# An antibody Fv against an IS630 transposase-related protein

Let's begin with a serine. It sits at the end of a short loop, just where a helix starts, and it offers a binder both its hydroxyl and its backbone for hydrogen bonding. It belongs to our target, the IS630 transposase-related protein from [Leptolyngbya] sp. PCC 7376, of which we may be seeing a single domain.

Here is the target: MTGEEESSILPKAYSLDLRQKIVDAYERGGVSQSSLARQFGVAKSFVQKLLDQKRLTGSIAPKKRANKHLPN

And here is the starting Fv: VH: QVQLVQSGAEVKKPGSSVKVSCKAFGGSISNYALSWVRQAPGQGLEWMGRINPRYGVTNYAQKFQGRVTLIADKSTNTAYMELSSLRSEDTAVYYCAGADIRGRTLDFGIWGQGTMVTVSS VL: DIQMTQSPSSLSASVGDRVTITCRASQGIDDDLAWYQQKPEKAPKSLIYAASSLQSGVPSRFSGSGSGTDFTLTISSLQPEDFATYYCQQYDSDPPTFGGGTKVEIK

This is the structural model for those sequences.
């Protein structure tokens, strides 16, 4: 959660394949959200948001956001 | 508030099997990963295994692999633990315990009252 | 497997004392630690989850702290009803494992 990305191109969204693997691993049990973050090399906050999104909406797809480097 | 109610005490002979039930009231067992934890007299807590009824997934502690079977019956909202080839060191109180899979933590937030299983000749 | 080392194994204290129980994990478990209270002939009761979060209905004299490998349960002013055995438990990765327990006796 730093400003290091302000000087580079916007990071791409994580793939559906990665998202599905994280969700599948969590839903089978026996692994914490912290452990998943370490295992998959992602921020714990990403894992939390992904799992919250799945629980609340049923979707794991990347959410659309405004693209700061493209014309509107 | 979900409550877990277990079947009554059992006295068993060595070499036999026991099946302990754990029925949930006030909520679905599909919202929990249900673990079985035992405690021998005067001893600590020992995890035996877990079943996730929503996905039908089981995981067993290596010590009990091959002797324990976990079952969930969603239609009766009841989980079962069967332990075979009983021996005297299996004398313990057996607990079912639930971790809410909708939450962010895997701690055991709810516990059954325990079932004493005594193995003696 | 992650070993959970709990100390002391037992202690005696007076009503009103501050009591501290420690739990050490053999490897980092972030904050994936729970504390349980067990009174004689009763099931364990959840006290604390996520190392420091107090379970609903648990008195505020109970608190937890720590992250990584070293964790502490504190009872700020011991009460007679706090006579029990206390267990820590990691839920970071399978198999979940418990500390050996700390028996607290009231003098």
């Amino acid at each position: 959660m730093t400003g290091e990305e302000e000087s580079s191109i916007l990071p791409k969204a994580y793939s559906l394949d990665l998202r599905q693997k994280i969700v599948d691993a969590y839903e089978r049990g026996g692994v914490s959200q912290s452990s998943l973050a370490r295992q998959f090399g992602v921020a714990k906050s990403f894992v939390q948001k992904l799992l919250d999104q799945k629980r609340l909406t049923g979707s794991i797809a990347p959410k659309k956001r405004a693209n700061k480097h493209l014309p509107n | 508030q979900v409550q877990l109610v277990q079947s009554g005490a059992e006295v068993k002979k060595p070499g036999s099997s026991v099946k302990v039930s754990c029925k949930a009231f006030g909520g679905s067992i599909s919202n929990y990963a249900l673990s079985w934890v035992r405690q021998a007299p005067g001893q600590g807590l020992e995890w035996m295994g877990r079943i996730n009824p929503r996905y039908g997934v089981t995981n067993y502690a290596q010590k009990f692999q091959g002797r324990v079977t976990l079952i969930a019956d969603k239609s009766t909202n009841t989980a079962y633990m069967e332990l075979s080839s009983l021996r005297s060191e299996d004398t313990a109180v057996y607990y079912c315990a639930g971790a809410d899979i909708r939450g962010r933590t895997l701690d055991f937030g709810i516990w059954g009252q325990g079932t004493m299983v005594t193995v003696s000749s | 497997d992650i070993q959970m080392t709990q100390s002391p194994s037992s202690l005696s204290a007076s009503v009103g004392d501050r009591v501290t129980i420690t739990c050490r994990a053999s490897q980092g478990i972030d904050d994936d630690l729970a504390w349980y209270q067990q009174k004689p002939e009763k099931a364990p009761k959840s006290l604390i989850y996520a190392a420091s979060s107090l379970q609903s209905g648990v008195p505020s004299r109970f608190s937890g702290s720590g992250s990584g490998t070293d964790f502490t349960l504190t009872i700020s002013s011991l009460q007679p009803e706090d006579f029990a055995t206390y267990y820590c438990q990691q839920y970071d990765s399978d198999p979940p494992t418990f500390g050996g327990g700390t028996k607290v006796e009231i003098k």

Every structure and outcome we discuss is a prediction, with no affinity measurement behind it. H: marks the binder's heavy chain, L: its light chain, and residues without a prefix are the target's. Numbering runs sequentially along each chain rather than following an antibody scheme.

Our serine is S32, and at the start it hydrogen-bonds to L:D32 and L:D92. Light-chain aspartates also pair with R38 and K44, while the heavy chain covers the helix ending in Y26, E27 and R28 and reaches across to D52. Each candidate is made from the running best and compared with it.

## The heavy-chain loops and the glycine turn

The first candidate carries H:R50N in CDR-H2, where the arginine only grazes G29 and G30. It ranks worse, and the calculation cannot place it reliably on the target. So faint a contact hardly explains that; perhaps the long side chain supports the neighboring loops.

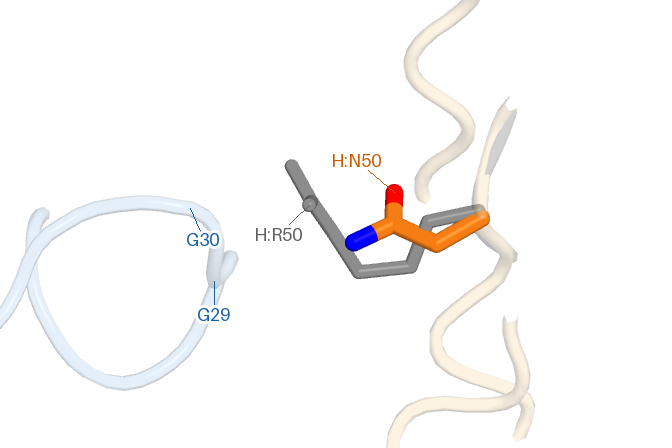
H:R50N laid onto the earlier pose, with the old side chain in gray, the new one in orange, and target residues G29 and G30 in blue. Throughout, dashed lines are the polar contacts of just the one model drawn; the text counts only contacts that most of the models share.

Next is H:G103M in CDR-H3, at a glycine whose backbone hydrogen-bonds to Y26. The ranking is about the same, so glycine stays. Methionine keeps that bond, and elsewhere H:R54 comes near the like-charged K54. A backbone contact can apparently survive the extra side chain without profiting from it.

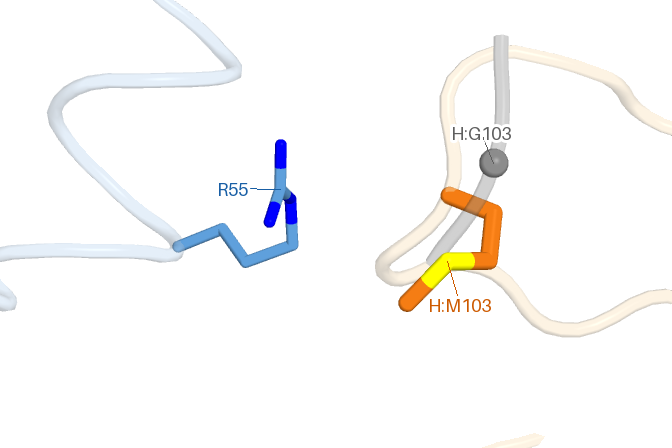
H:G103M, shown with R55.

One residue along, H:R104G removes a side chain that lies against Q33 and forms a salt bridge with D52. This candidate underperforms in silico. No dependable binding geometry emerges, plausibly because glycine gives up the charge pair and also loosens the loop.

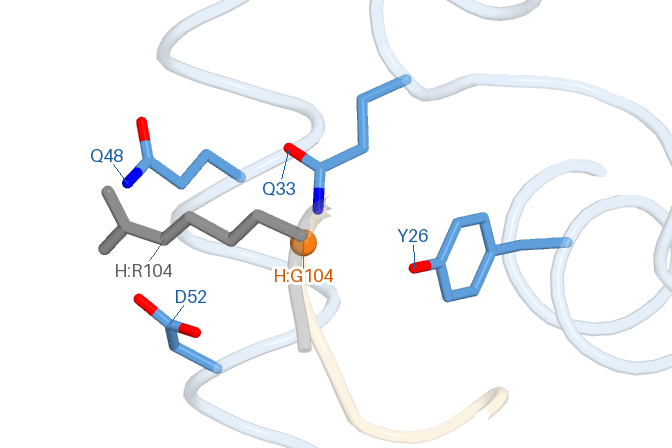
H:R104G, with Y26, Q33, Q48 and D52.

Now consider L:D94H in CDR-L3. The aspartate rests on G30, and their backbones share a hydrogen bond. The candidate comes out roughly level and is not kept. Histidine holds the backbone bond but loses the packing, while H:R104 leaves Q33 and nears R55. The backbone bond may be the part that matters.

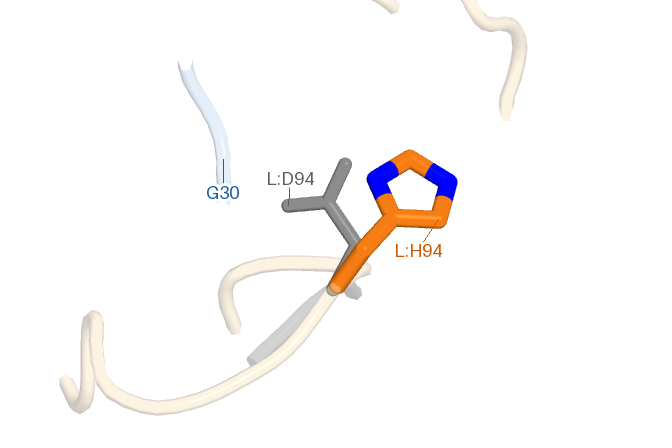
L:D94H beside G30.

What about H:R104N, a neutral polar residue in place of the arginine that meets Q33 and D52? It is disfavored by the calculation, and its placement is uncertain. Since both glycine and asparagine fall short, we can infer that this position needs length, positive charge or both to engage D52.

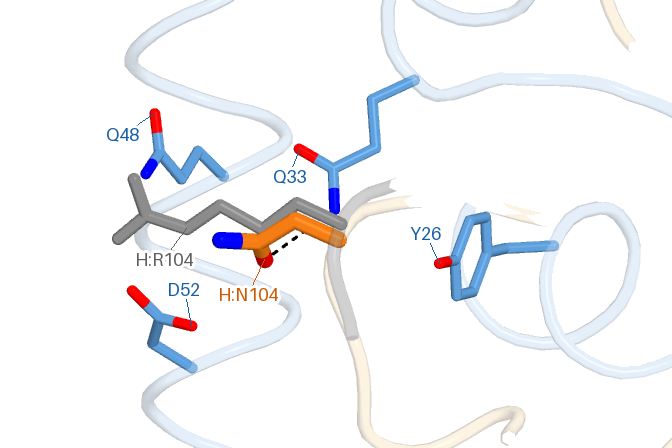
H:R104N, with Y26, Q33, Q48 and D52.

## The light chain along the S34 helix

In CDR-L1, L:D30E lengthens an aspartate that sits against S34 and forms a salt bridge with R38. The candidate ranks worse, with no trustworthy model of the complex. The charge is unchanged, so the extra methylene may simply put the carboxylate in an awkward place.

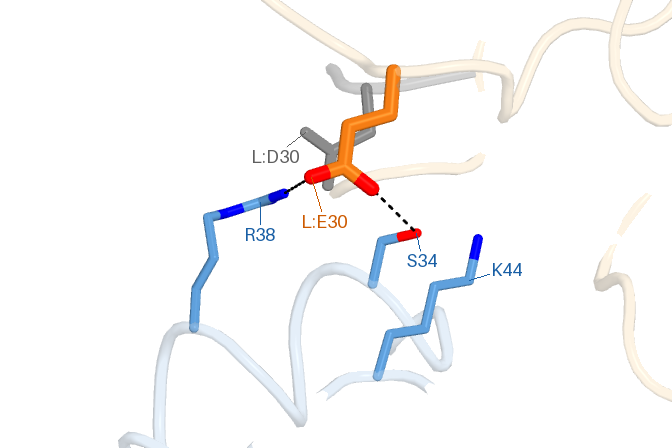
L:D30E, with S34, R38 and K44.

L:D30K reverses the charge of that same partner of S34 and R38. It underperforms in silico, leaving the starting design as the running best. We have no reliable contacts to inspect, though a lysine facing R38 would be expected to meet repulsion.

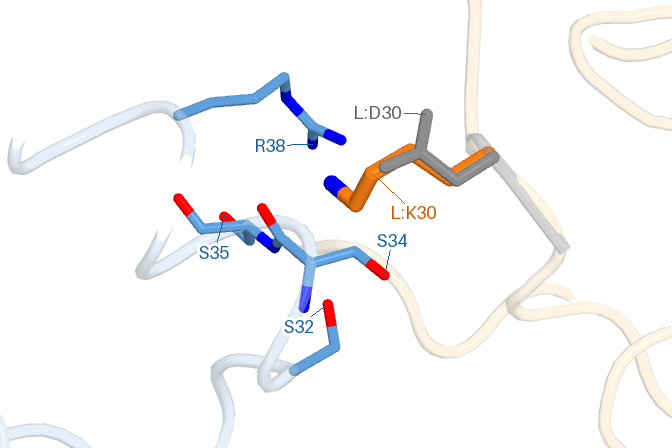
L:D30K laid onto the earlier pose, with S32, S34, S35 and R38.

The next candidate combines H:V57L, L:D30Y and L:D92Y. Beforehand, H:V57 in CDR-H2 leans on R28, and L:D30 meets S34 and R38. L:D92 in CDR-L3 hydrogen-bonds to S32 through backbone and side chain, and also pairs with R38. The combination outperforms the start in silico and becomes the running best.

H:L57 still leans on R28. L:Y30 covers S34, while L:Y92 covers S34 and S35 and keeps its backbone bonds to S32. Elsewhere, H:N52 gains a hydrogen bond to the R28 backbone, the H:R102 backbone gains one to R55, and H:R104 leaves Q33 and nears R55. Notice that the salt bridges to R38 are gone. Small serines may leave a shallow surface that suits aromatic rings, but we cannot credit any one substitution.

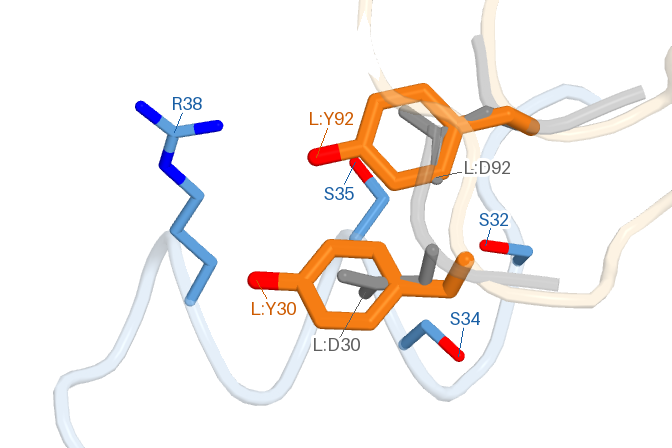
L:D92Y and L:D30Y, with S32, S34, S35 and R38.

On that background, L:Y91L replaces a CDR-L3 tyrosine that only brushes S32. It ranks far worse, and no convincing pose is found. Target contacts don't account for so large a drop. The ring may instead brace the binder's own loops, as aromatics near the junction of the two chains often do.

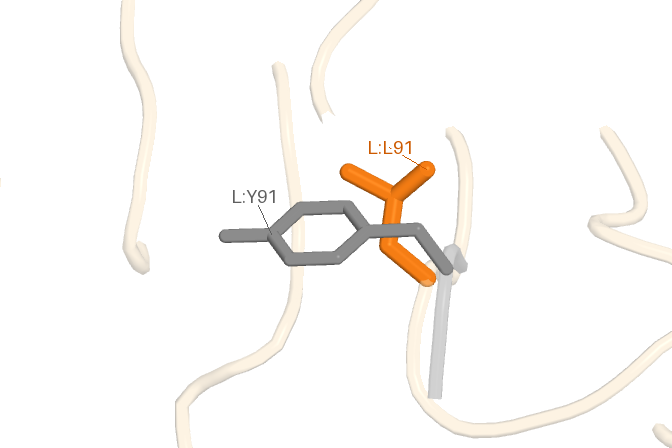
L:Y91L, with no target residue close enough to be drawn.

## CDR-H2 and the helix ending at R28

H:N52R changes an asparagine that hydrogen-bonds to the backbone of E27 and R28 and rests against R28. The candidate is favored by the calculation, and we carry it forward. Arginine hydrogen-bonds to the backbone of Y26 and E27 and lies along E27 and G29.

The neighbors adjust: H:L106 gains contact with S32, while H:R50 loses its packing with G29, H:Y55 its hydrogen bond to E27, and H:I101 its packing with E27. Why might the trade pay? The C-terminal end of a helix exposes carbonyl oxygens and carries a partial negative charge, which should suit a long, positive hydrogen-bond donor.

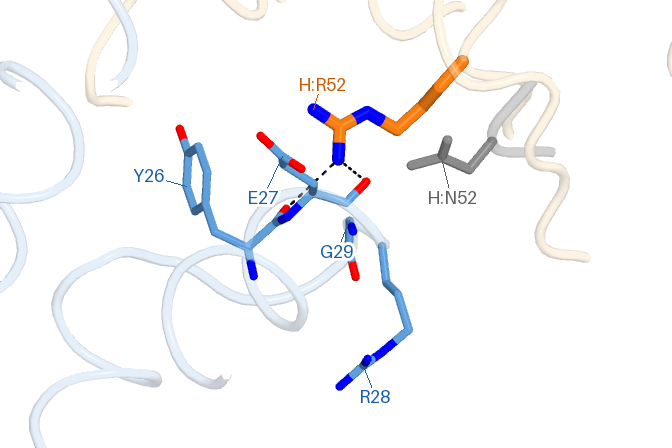
H:N52R, with Y26, E27, R28 and G29.

H:R50L puts a hydrophobic residue where arginine skims G29 and G30. It ranks worse, and leucine finds no lasting contact with the target. Asparagine and leucine are both shorter and uncharged, so arginine's reach or charge may contribute more than its light touch suggests.

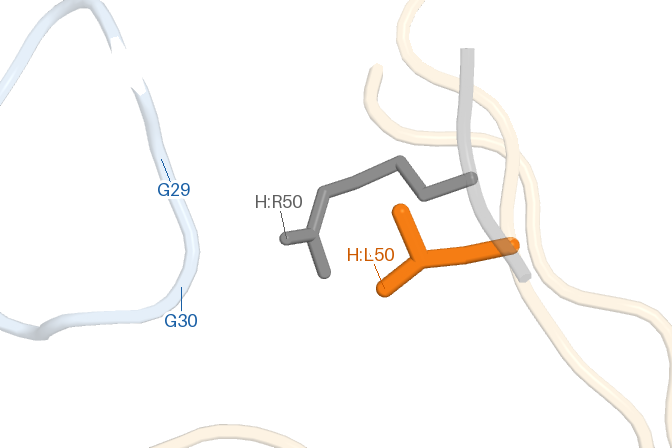
H:R50L, with G29 and G30.

With H:R52T, a small hydroxyl-bearing residue replaces the arginine spanning Y26, E27 and G29. The calculation strongly disfavors it. Threonine makes no persistent target contact, probably because it cannot reach the backbone that both asparagine and arginine engage.

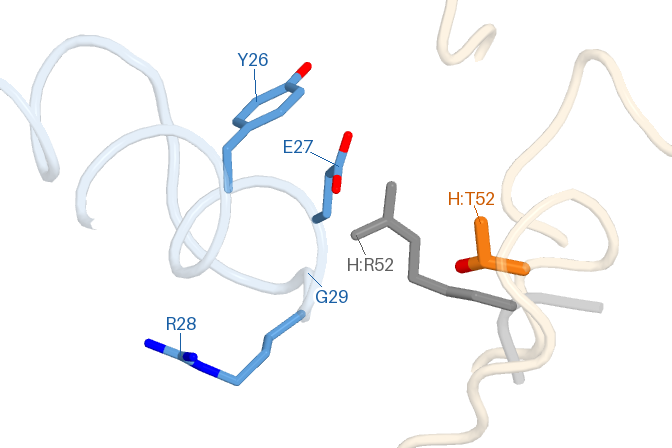
H:R52T, with Y26, E27, R28 and G29.

## The S32 loop and the CDRs around it

Back at our serine, L:D32N turns the CDR-L1 carboxylate that hydrogen-bonds to S32 into an amide. It underperforms in silico by a wide margin, and the model settles on no reliable arrangement. The size hardly changes, which points to the lost charge, or the exchange of an acceptor for a donor, as the likely cause.

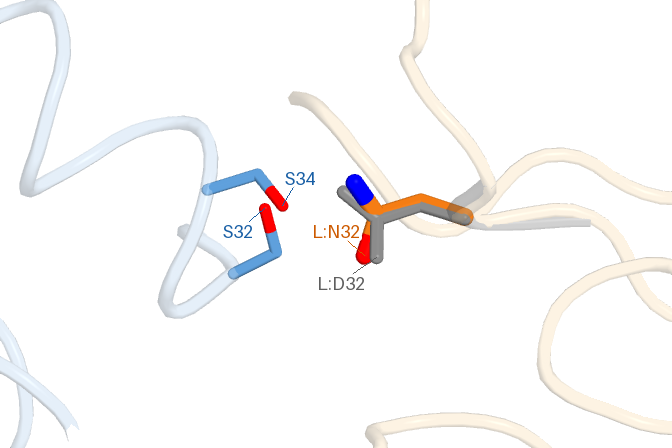
L:D32N laid onto the earlier pose, with S32 and S34.

H:I101E introduces an acid into CDR-H3, where isoleucine currently has no steady partner on the target. The ranking hardly moves, and isoleucine stays. Glutamate just grazes R55, while the H:R102 backbone loses its bond to that residue. Opposite charges that meet so loosely may offer little.

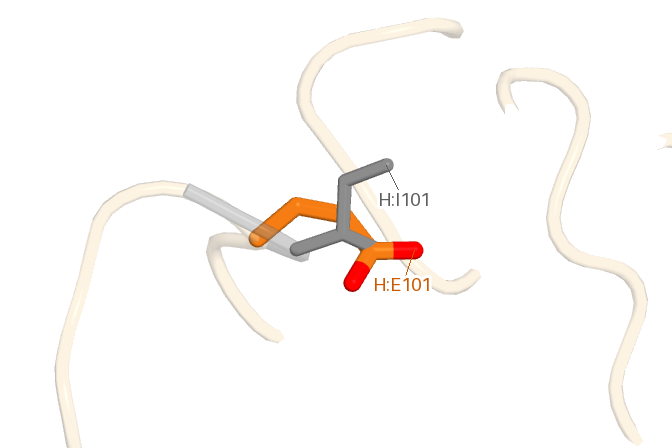
H:I101E, with no target residue close enough to be drawn.

Also in CDR-H3, H:L106F alters the leucine nestled against V31 and S32. This candidate ranks far worse and cannot be positioned with confidence. Both residues are hydrophobic, so shape is the likely issue: a rigid ring may not fit so close to the target's loop.

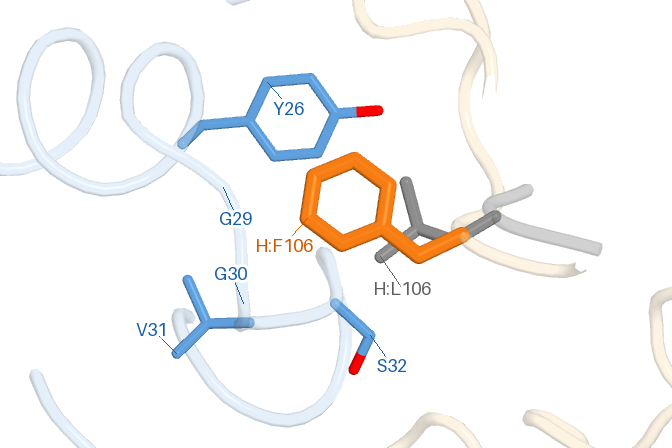
H:L106F, with Y26 and the loop from G29 to S32.

L:Y92F removes the hydroxyl from the tyrosine that covers S34 and S35 and bonds to S32 through its backbone. The result is essentially a tie, so tyrosine remains. Phenylalanine preserves those contacts and also touches R38, suggesting that the hydroxyl is dispensable.

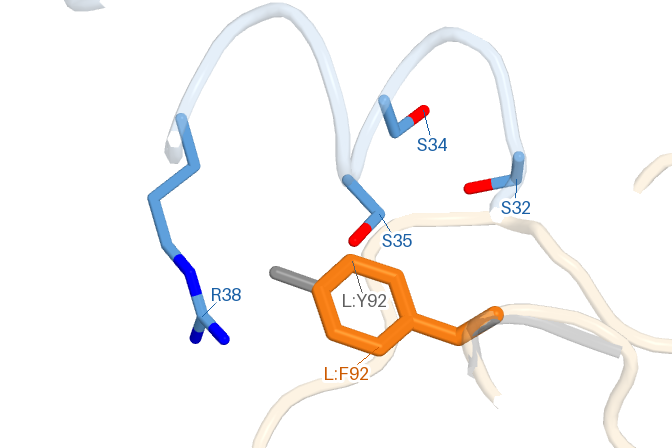
L:Y92F, with S32, S34, S35 and R38.

L:D94K reverses the charge of the aspartate that rests on G30 and bonds to its backbone. It ranks better and becomes the running best. Lysine itself keeps only the backbone bond. Elsewhere, H:R50 now lies against G29 and hydrogen-bonds to its backbone, and H:R52 forms a salt bridge with E27. H:R104 loses a hydrogen bond to Q48, and H:L106 its contact with S32.

Recall that histidine, on an earlier background, keeps the same backbone bond without a gain. A full positive charge may help indirectly, by shifting the heavy-chain arginines toward the target, but lysine's own contacts don't explain the result.

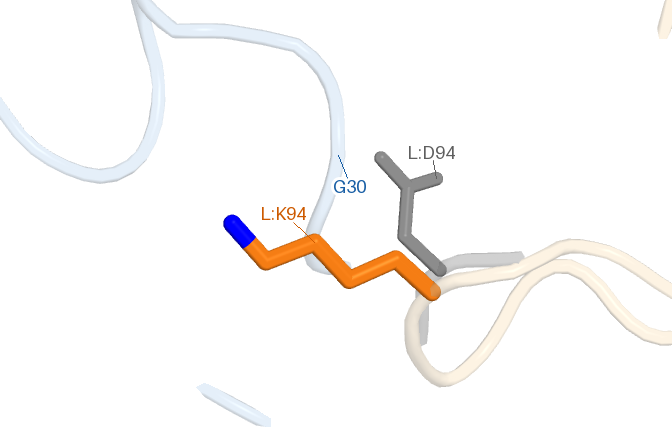
L:D94K beside G30.

L:D32Y places an aromatic ring where the aspartate now hydrogen-bonds to both S32 and S34. It is heavily disfavored by the calculation, with no credible pose. Crowding may contribute, but since the similarly sized asparagine also fares badly, the simplest reading is that these serines need the carboxylate.

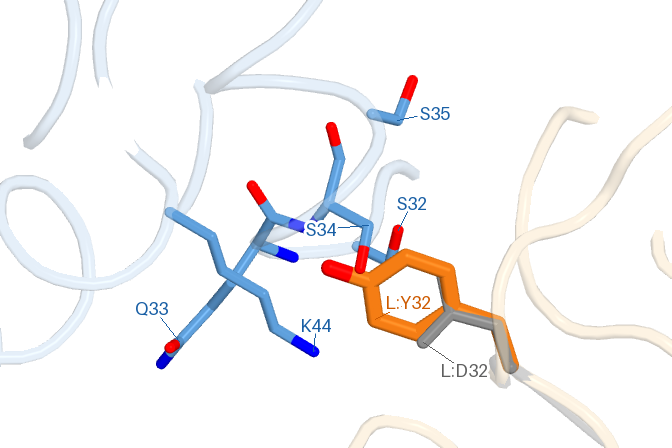
L:D32Y laid onto the earlier pose, with S32, Q33, S34, S35 and K44.

## The whole interface

The overall best design carries H:N52R, H:V57L, L:D30Y, L:D92Y and L:D94K. It ranks far better than the start, and its interface is predicted with moderate confidence.

Here is its sequence: VH: QVQLVQSGAEVKKPGSSVKVSCKAFGGSISNYALSWVRQAPGQGLEWMGRIRPRYGLTNYAQKFQGRVTLIADKSTNTAYMELSSLRSEDTAVYYCAGADIRGRTLDFGIWGQGTMVTVSS VL: DIQMTQSPSSLSASVGDRVTITCRASQGIYDDLAWYQQKPEKAPKSLIYAASSLQSGVPSRFSGSGSGTDFTLTISSLQPEDFATYYCQQYYSKPPTFGGGTKVEIK

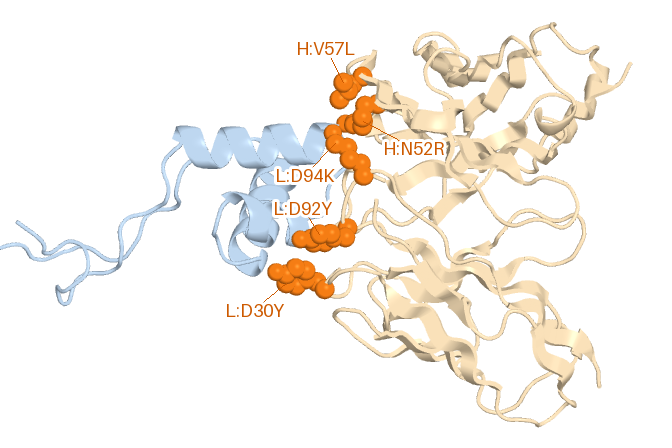
The whole final complex, with the target in pale blue, the binder in pale orange, and side chains that differ from the start as orange spheres.

So what does this target want from a binder? Around S32, the predictions favor a short carboxylate, L:D32, hydrogen-bonding to S32 and S34. They also favor a CDR-L3 backbone that pairs with S32 and G30, with lysine preferred to aspartate at L:94. Tyrosine or phenylalanine at L:92 covers S34 and S35, alongside L:Y30. The two tyrosines and H:L57, which rests on R28, are supported only as a group.

On the heavy chain, the predictions favor arginines: H:R52 at the helix end around E27, H:R50 at G29, and H:R104 reaching D52. Against Y26 and V31, they prefer leucine to phenylalanine at H:106. The modelled interface also includes L:D31 with K44 and H:Y55 with E27, though no candidate tests either.

What they advise against is shortening those arginines, neutralizing or enlarging L:D32, trading the L:Y91 ring for leucine, or putting a long charged side chain at L:30. Be wary of conservative substitutions near the serine we began with, because some of the largest predicted losses come from small changes there.